A tryptophan on one strand of RsfS, a ribosomal silencing factor from Bacteroidota, is the landmark of this site, and a helical, 64-residue minibinder is modelled lying across it. All structures and binding effects described here come from computation, and none is an experimental finding.

The target sequence is: MKKKSAKSETEILVAEIVKGLEEKKGKNIVSLDLRGISNSVADFYVVCGGDSNTHVNALSGSVEVEVQKALDDKPWHIEGTSNGEWVLMDYVNVVVHIFQREQREHYNIEGLWADAVVKEYDEVA

The starting binder is: MSEEEKKLKYDFLIEFFRIIMKIDKDPNATKEELLKEVEDLVKKFPKYRNSQYVKLLYREVRRR

The two are predicted to dock like this:
Amino acid sequence: MKKKSAKSETEILVAEIVKGLEEKKGKNIVSLDLRGISNSVADFYVVCGGDSNTHVNALSGSVEVEVQKALDDKPWHIEGTSNGEWVLMDYVNVVVHIFQREQREHYNIEGLWADAVVKEYDEVA
Amino acid sequence: MSEEEKKLKYDFLIEFFRIIMKIDKDPNATKEELLKEVEDLVKKFPKYRNSQYVKLLYREVRRR
Repeated sequence: MKKKSAKSETEILVAEIVKGLEEKKGKNIVSLDLRGISNSVADFYVVCGGDSNTHVNALSGSVEVEVQKALDDKPWHIEGTSNGEWVLMDYVNVVVHIFQREQREHYNIEGLWADAVVKEYDEVA
Repeated sequence: MSEEEKKLKYDFLIEFFRIIMKIDKDPNATKEELLKEVEDLVKKFPKYRNSQYVKLLYREVRRR
């Protein structure tokens, strides 16, 4: 007998965040499941790239719209919207990181969470 | 998560973001000044001293 795992509310939130990023053509969308890591700041991180400061801000706005619409939820805090090079959206159990491409490569935050369970949402060759 | 835990995390992330932007954007800040900023953050938020965010800060100071 096969048993399906039920999605947690946090996993549902991750899915809606990703949907918002896809709506505005976010690049290289990944999620990092940190629930097995004792010193993590959040249960999941979602990381996405954008092509410009305008695109990064559009991605952030799309996430807000999608999550509000689907779950009646809003971020606890957003940083970086005036800059548009790196936007941080804090949904408490999920933290979203949206970078312009150059900044994403520079910081390489996925490498710092090497022990996370990674899921990729972009096209895979 | 309690309201107190949410606020502690929020305060930490604000300071993290301020410091990482200073490392990236302030060409006049010295490594010594930036290292002190990171050390002060760690003293203020000891719960997060081993977080990947703190590791990132030290890495970026070193890269300067």

That tryptophan is the target's W86, covered by F16, F17, I20 and M21 of binder helix 1. Binder helix 3 reaches the target's H106, Y107, L112 and W113. Each round mutates the parent, meaning the best design so far, and the parent stays unless a variant beats it. Mutations always refer to the binder.

Round 1 combines E3K, L13I and L56F. E3 grazes target W76, L13 grazes target V41 and D90, and L56 rests on target L112. For this variant, predicted affinity declines sharply. No reliable pose emerges, so the loss cannot be traced to a contact.

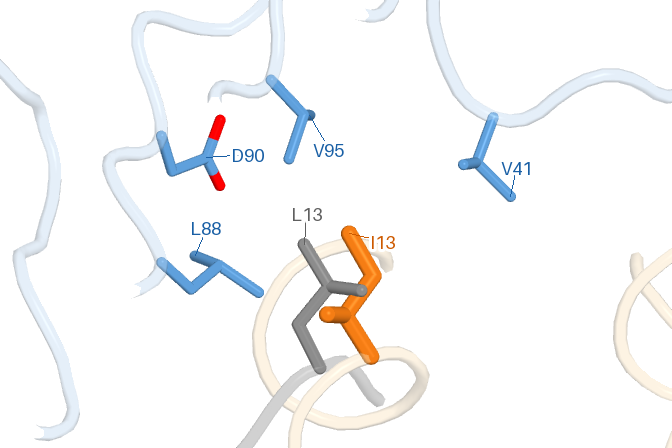
L13I near target V41, L88, D90 and V95, with the old side chain gray, the new one orange and target residues blue. Throughout, dashed lines are the polar contacts of just the one model drawn; the text follows the consensus of the predictions, so the two can differ.

Round 2 brings K9E, K25R and Y48F. K9 forms a salt bridge with target D90 and a hydrogen bond to the V92 backbone, K25 pairs with target E85, and both K9 and Y48 lean on target V41. The mutated binder is expected to hold on more loosely than the parent. Its placement is uncertain, but a glutamate facing D90 plausibly turns attraction into repulsion.

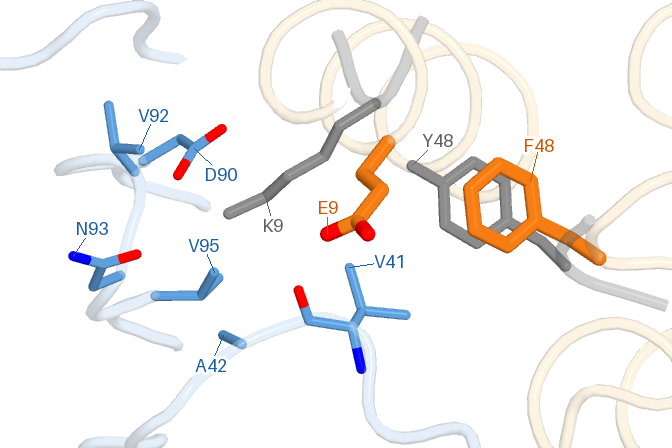
K9E and Y48F near target V41, D90 and V92.

Round 3 joins K9E with K6E and I20H. K6 lies against target W76 and V92, and I20 against target W86 and Y107. The prediction is a far poorer binder, with no dependable pose. The same charge reversal is suspect, as is a polar histidine at an aromatic patch.

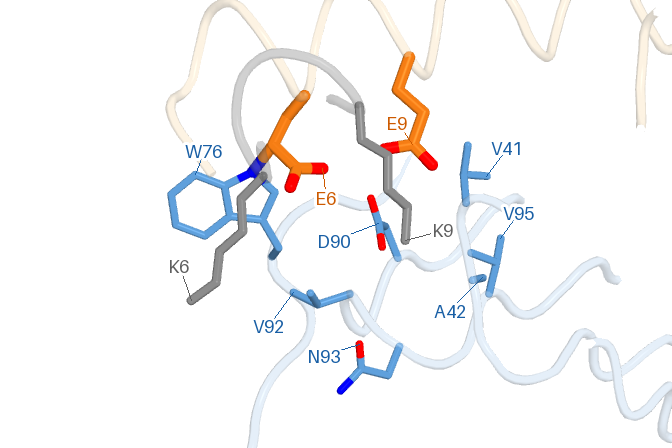
K9E and K6E near target W76, D90 and V92.

Round 4 tries K7D and S51D. K7 has no lasting contact, and S51, in a loop, brushes target N39 and V41. Predicted affinity holds steady, and the parent stays. D7 grazes target W76 and D51 hydrogen-bonds to the V41 backbone, perhaps too exposed a bond to add much.

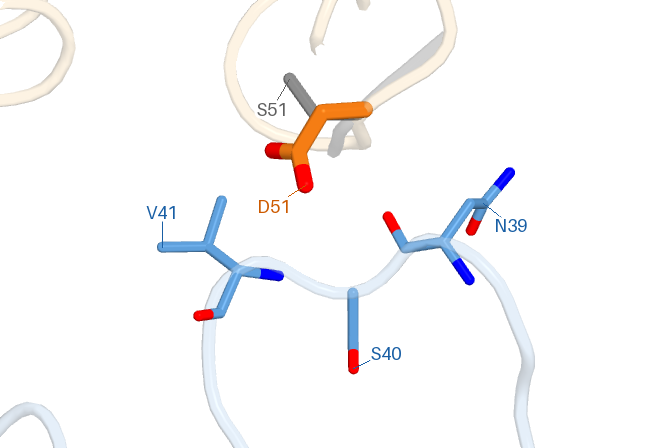
S51D beside target N39, S40 and V41.

Round 5 pairs F12Y with E60Y. F12 only skims target V41, whereas E60 hydrogen-bonds to target H106 and rests against it and Y107. After these mutations, the modelled grip is looser than the parent's. The pose is unresolved, though tyrosine may be a poor substitute for a carboxylate beside histidine.

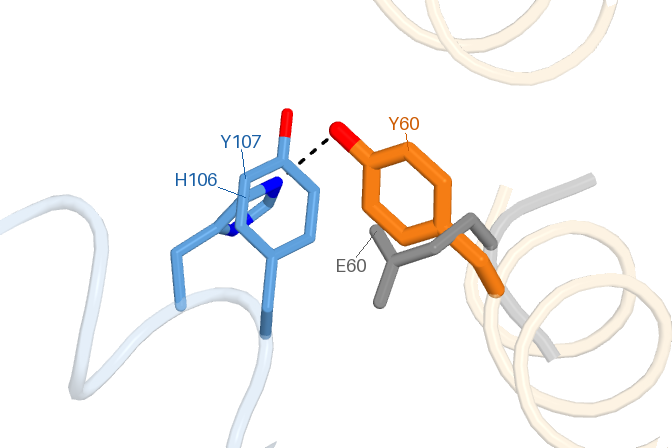
E60Y beside target H106 and Y107.

Round 6 makes M1K, K6L and E60R. M1 and K6 both touch target V92, K6 also meets W76, and E60 holds target H106. The result is likely a much poorer binder. With no trustworthy pose, one can only suspect that reversing the charge at 60 contributes.

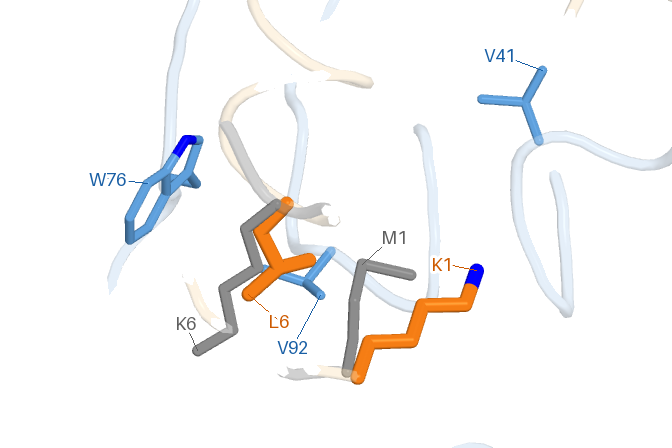
K6L and M1K near target V41, W76 and V92, with the variant overlaid on the parent's pose.

Round 7 introduces L13Q and Y53F. L13 lightly touches target V41 and D90, while Y53 nestles among target V41, Y45, H97 and W113 and hydrogen-bonds to H97. Computed affinity declines, and no pose is convincing. The variant loses both a hydroxyl and a hydrophobic side chain, and their effects cannot be separated here.

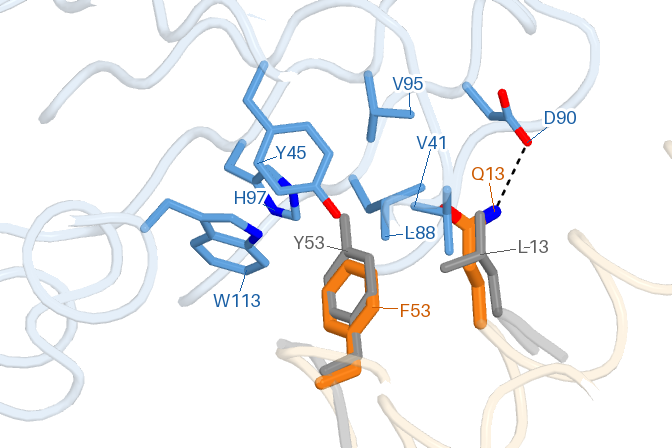
Y53F and L13Q near target V41, Y45, D90, H97 and W113.

Round 8 tests M1S and R59L. M1 rests on target V92, and R59 hydrogen-bonds to the backbone of target Y107. The binder is predicted to hold about as tightly as the parent, which is retained. S1 loses contact and L59 only brushes target L112. New contacts may compensate, including L56 against target Y107 and a hydrogen bond from R63 to target H106.

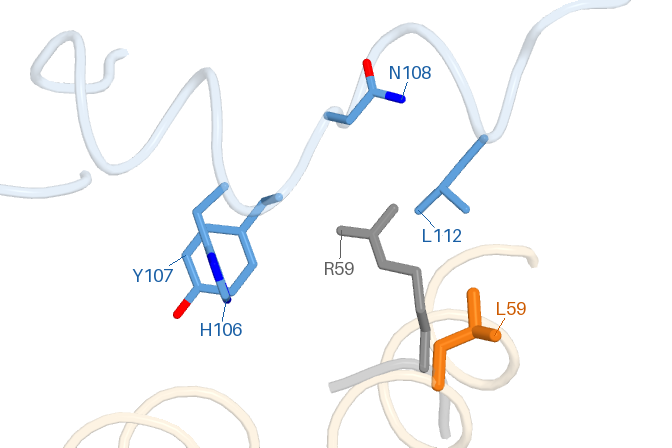
R59L near target H106, Y107 and L112.

Round 9 combines K9R, Y10R and Q52D. K9 bridges to target D90, Y10 lies on target W76 and H77, and Q52 lies on target W113. This is likely a far better binder, and it becomes the parent. R9 keeps the salt bridge and backbone bond while adding packing against target V92, and R10 keeps the tyrosine's partners. D52 touches and hydrogen-bonds to target Y45 and W113, whose hydroxyl and indole NH suit a carboxylate. Positions 9 and 52 offer plausible explanations, but neither is isolated.

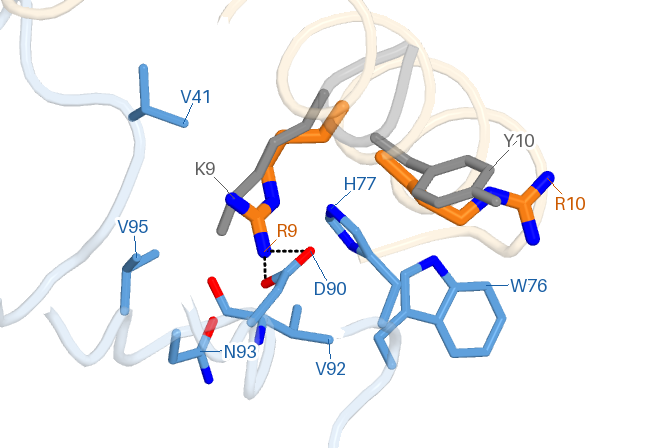
K9R and Y10R near target W76, H77, D90 and V92.

Round 10 makes I14Q and L56F, where I14 rests on target H77 and L56 on target L112. Predicted affinity falls. Q14 barely reaches target H77 and E79, while F56 spreads across target W86, Y107 and L112. Binder I20 and M21 lose their packing on W86, suggesting that the bigger ring crowds out helix 1.

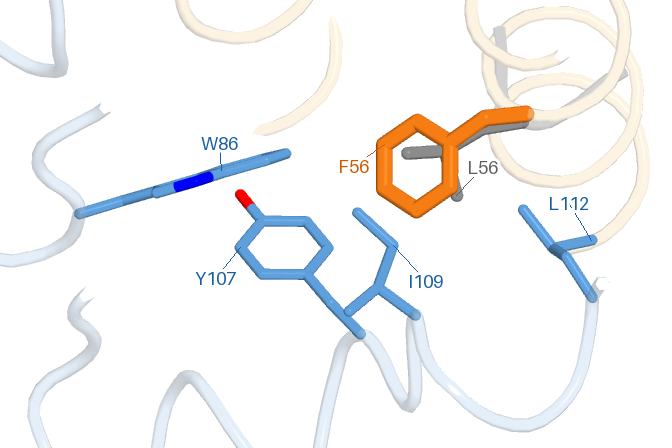
L56F among target W86, Y107, I109 and L112.

Round 11 tries I20W and E60I. I20 sits on target W86 and Y107, and E60 bonds to target H106. Afterward the binder is expected to hold far more loosely than the parent. W20 keeps both partners and reaches target Q103, but M21 leaves W86, and I60 touches only Y107. Extra bulk apparently does not make up for the lost contacts.

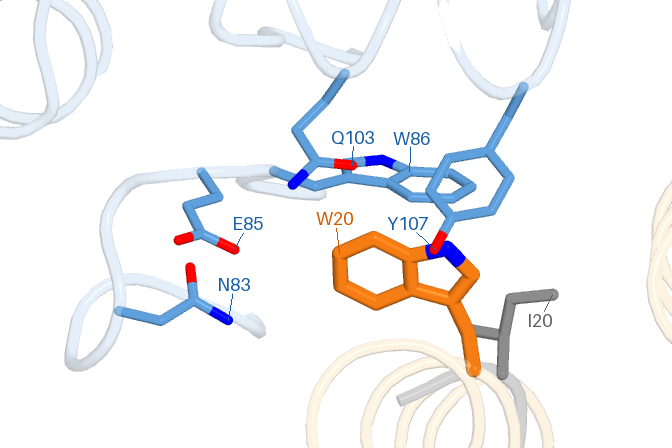
I20W near target W86, Q103 and Y107.

Round 12 brings D24N, S51N and E60A. D24 sits near the like-charged target E85, S51 skims target N39 and V41, and E60 engages target H106. The model suggests a poorer binder. N24 hydrogen-bonds to target Q103 and Y107, and N51 to the N39 backbone, but A60 gives up H106. That loss may outweigh the new bonds.

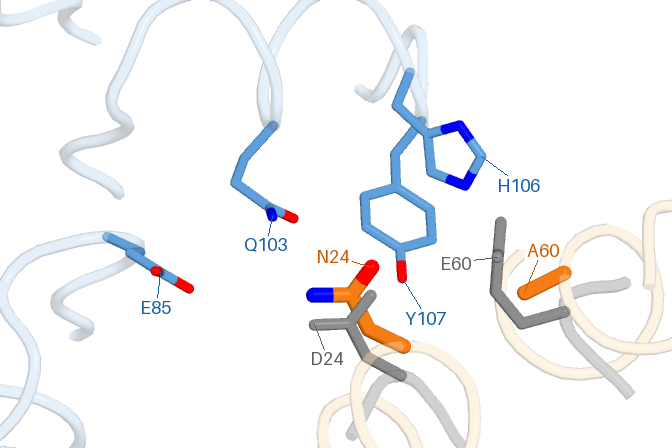
D24N and E60A near target E85, Q103, H106 and Y107.

Round 13 repeats K7D and S51D on the current parent, where K7 is still free and S51 still brushes target N39 and V41. Predicted affinity improves, and both mutations carry forward. D7 grazes target W76, D51 makes only light contacts around target V41 and W113, and F12 replaces R9 against V41. These contacts do not explain the gain, but the contrast with round 4 suggests that the background matters.

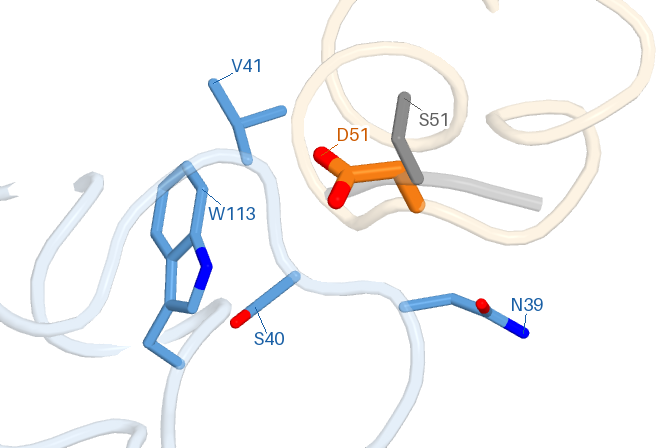
S51D near target N39, S40, V41 and W113.

Round 14 combines E3F, F17N and D51M. E3 and D51 barely meet the target, whereas F17 covers target E79, G80, W86 and L88. The modelled hold is much looser than the parent's. F3 settles on target W76 and M51 on target N39, S40 and V41, but N17 only grazes E79. Emptying the space beside W86 probably costs more than peripheral packing returns.

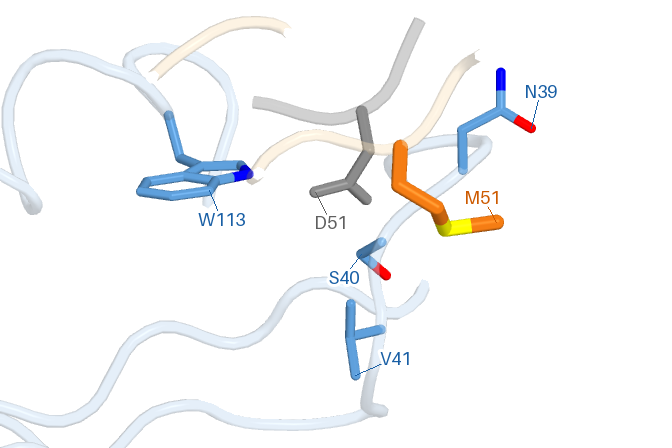
D51M beside target N39, S40, V41 and W113.

Round 15 makes D7W, R10L and Y53F. D7 grazes target W76, R10 rests on target W76 and H77, and Y53 hydrogen-bonds to target H97. The variant is likely a better binder and becomes the parent. W7 packs against W76, L10 keeps both partners, and F53 stays among target Y45, H97 and W113 without the hydrogen bond. Greater hydrophobic coverage of W76 may be responsible. The hydroxyl at 53 appears dispensable here, which shifts suspicion in round 7 toward L13Q.

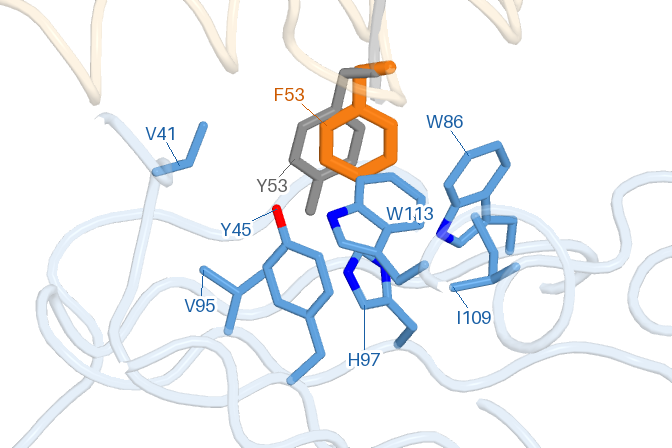
Y53F among target V41, Y45, H97 and W113.

Round 16 tests R59L, E60D and R63A. R59 hydrogen-bonds to the backbone of target H106 and Y107, R63 to the H106 backbone, and E60 to H106 as well. Computed affinity drops steeply, and no credible pose remains. Since R59L was tolerated in round 8, the shorter acid, the loss of R63 or the combined disruption is the likelier cause.

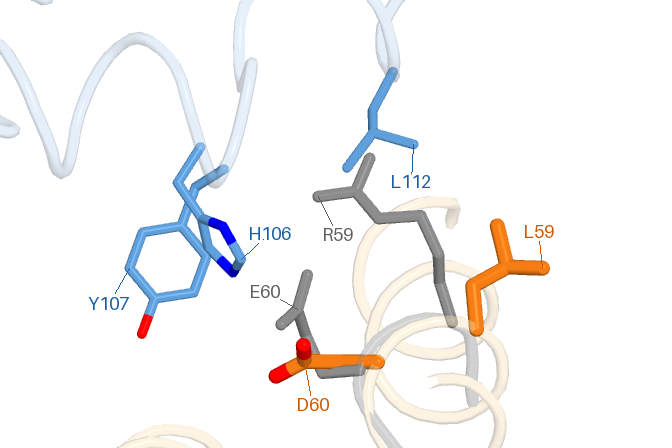
E60D and R59L near target H106, Y107 and L112, with the variant overlaid on the parent's pose.

Round 17 introduces L13K, F17Q and K47E. L13 now rests on target V41, F17 on the patch around target W86, and K47 on target N39. The binder is predicted to hold far more loosely than the parent. Its pose is undetermined, but polar side chains at 13 and 17 probably suit this hydrophobic surface poorly.

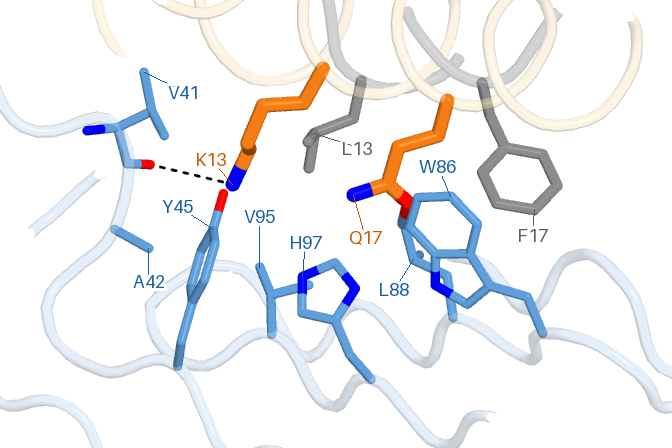
L13K and F17Q near target V41, W86, L88 and V95.

The best design overall is the one from round 15, with a confidently modelled interface and predicted binding far better than the start's. It carries K7W, K9R, Y10L, S51D, Q52D and Y53F.

Its sequence is: MSEEEKWLRLDFLIEFFRIIMKIDKDPNATKEELLKEVEDLVKKFPKYRNDDFVKLLYREVRRR

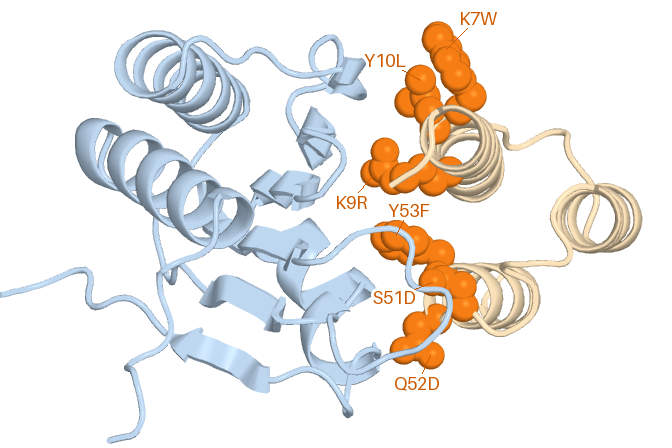
The final complex, with the target pale blue, the binder pale orange and side chains that differ from the start as orange spheres.

Because mutations always came in groups, the preferences at single positions are inferences. The predictions favor a hydrophobic cover for target W86, L88 and Y107, supplied by binder F16, F17 and I20, with L13 against target V41 and L56 against Y107 and L112. They favor arginine at 9 facing target D90, and tryptophan at 7 with leucine at 10 over W76. Around target Y45, H97 and W113, they favor an aromatic ring at 53 with aspartates at 51 and 52, although the hydrogen bonds of D52 do not persist in the final model. Target H106 appears best served by E60, flanked by arginines that bond to the target backbone.

The changes to avoid, on these predictions, are an acid at 9, polar residues at 13 or 17, larger rings at 20 or 56, and replacement of E60. Every variant containing one of these fares worse than its parent, even when it gains contacts elsewhere.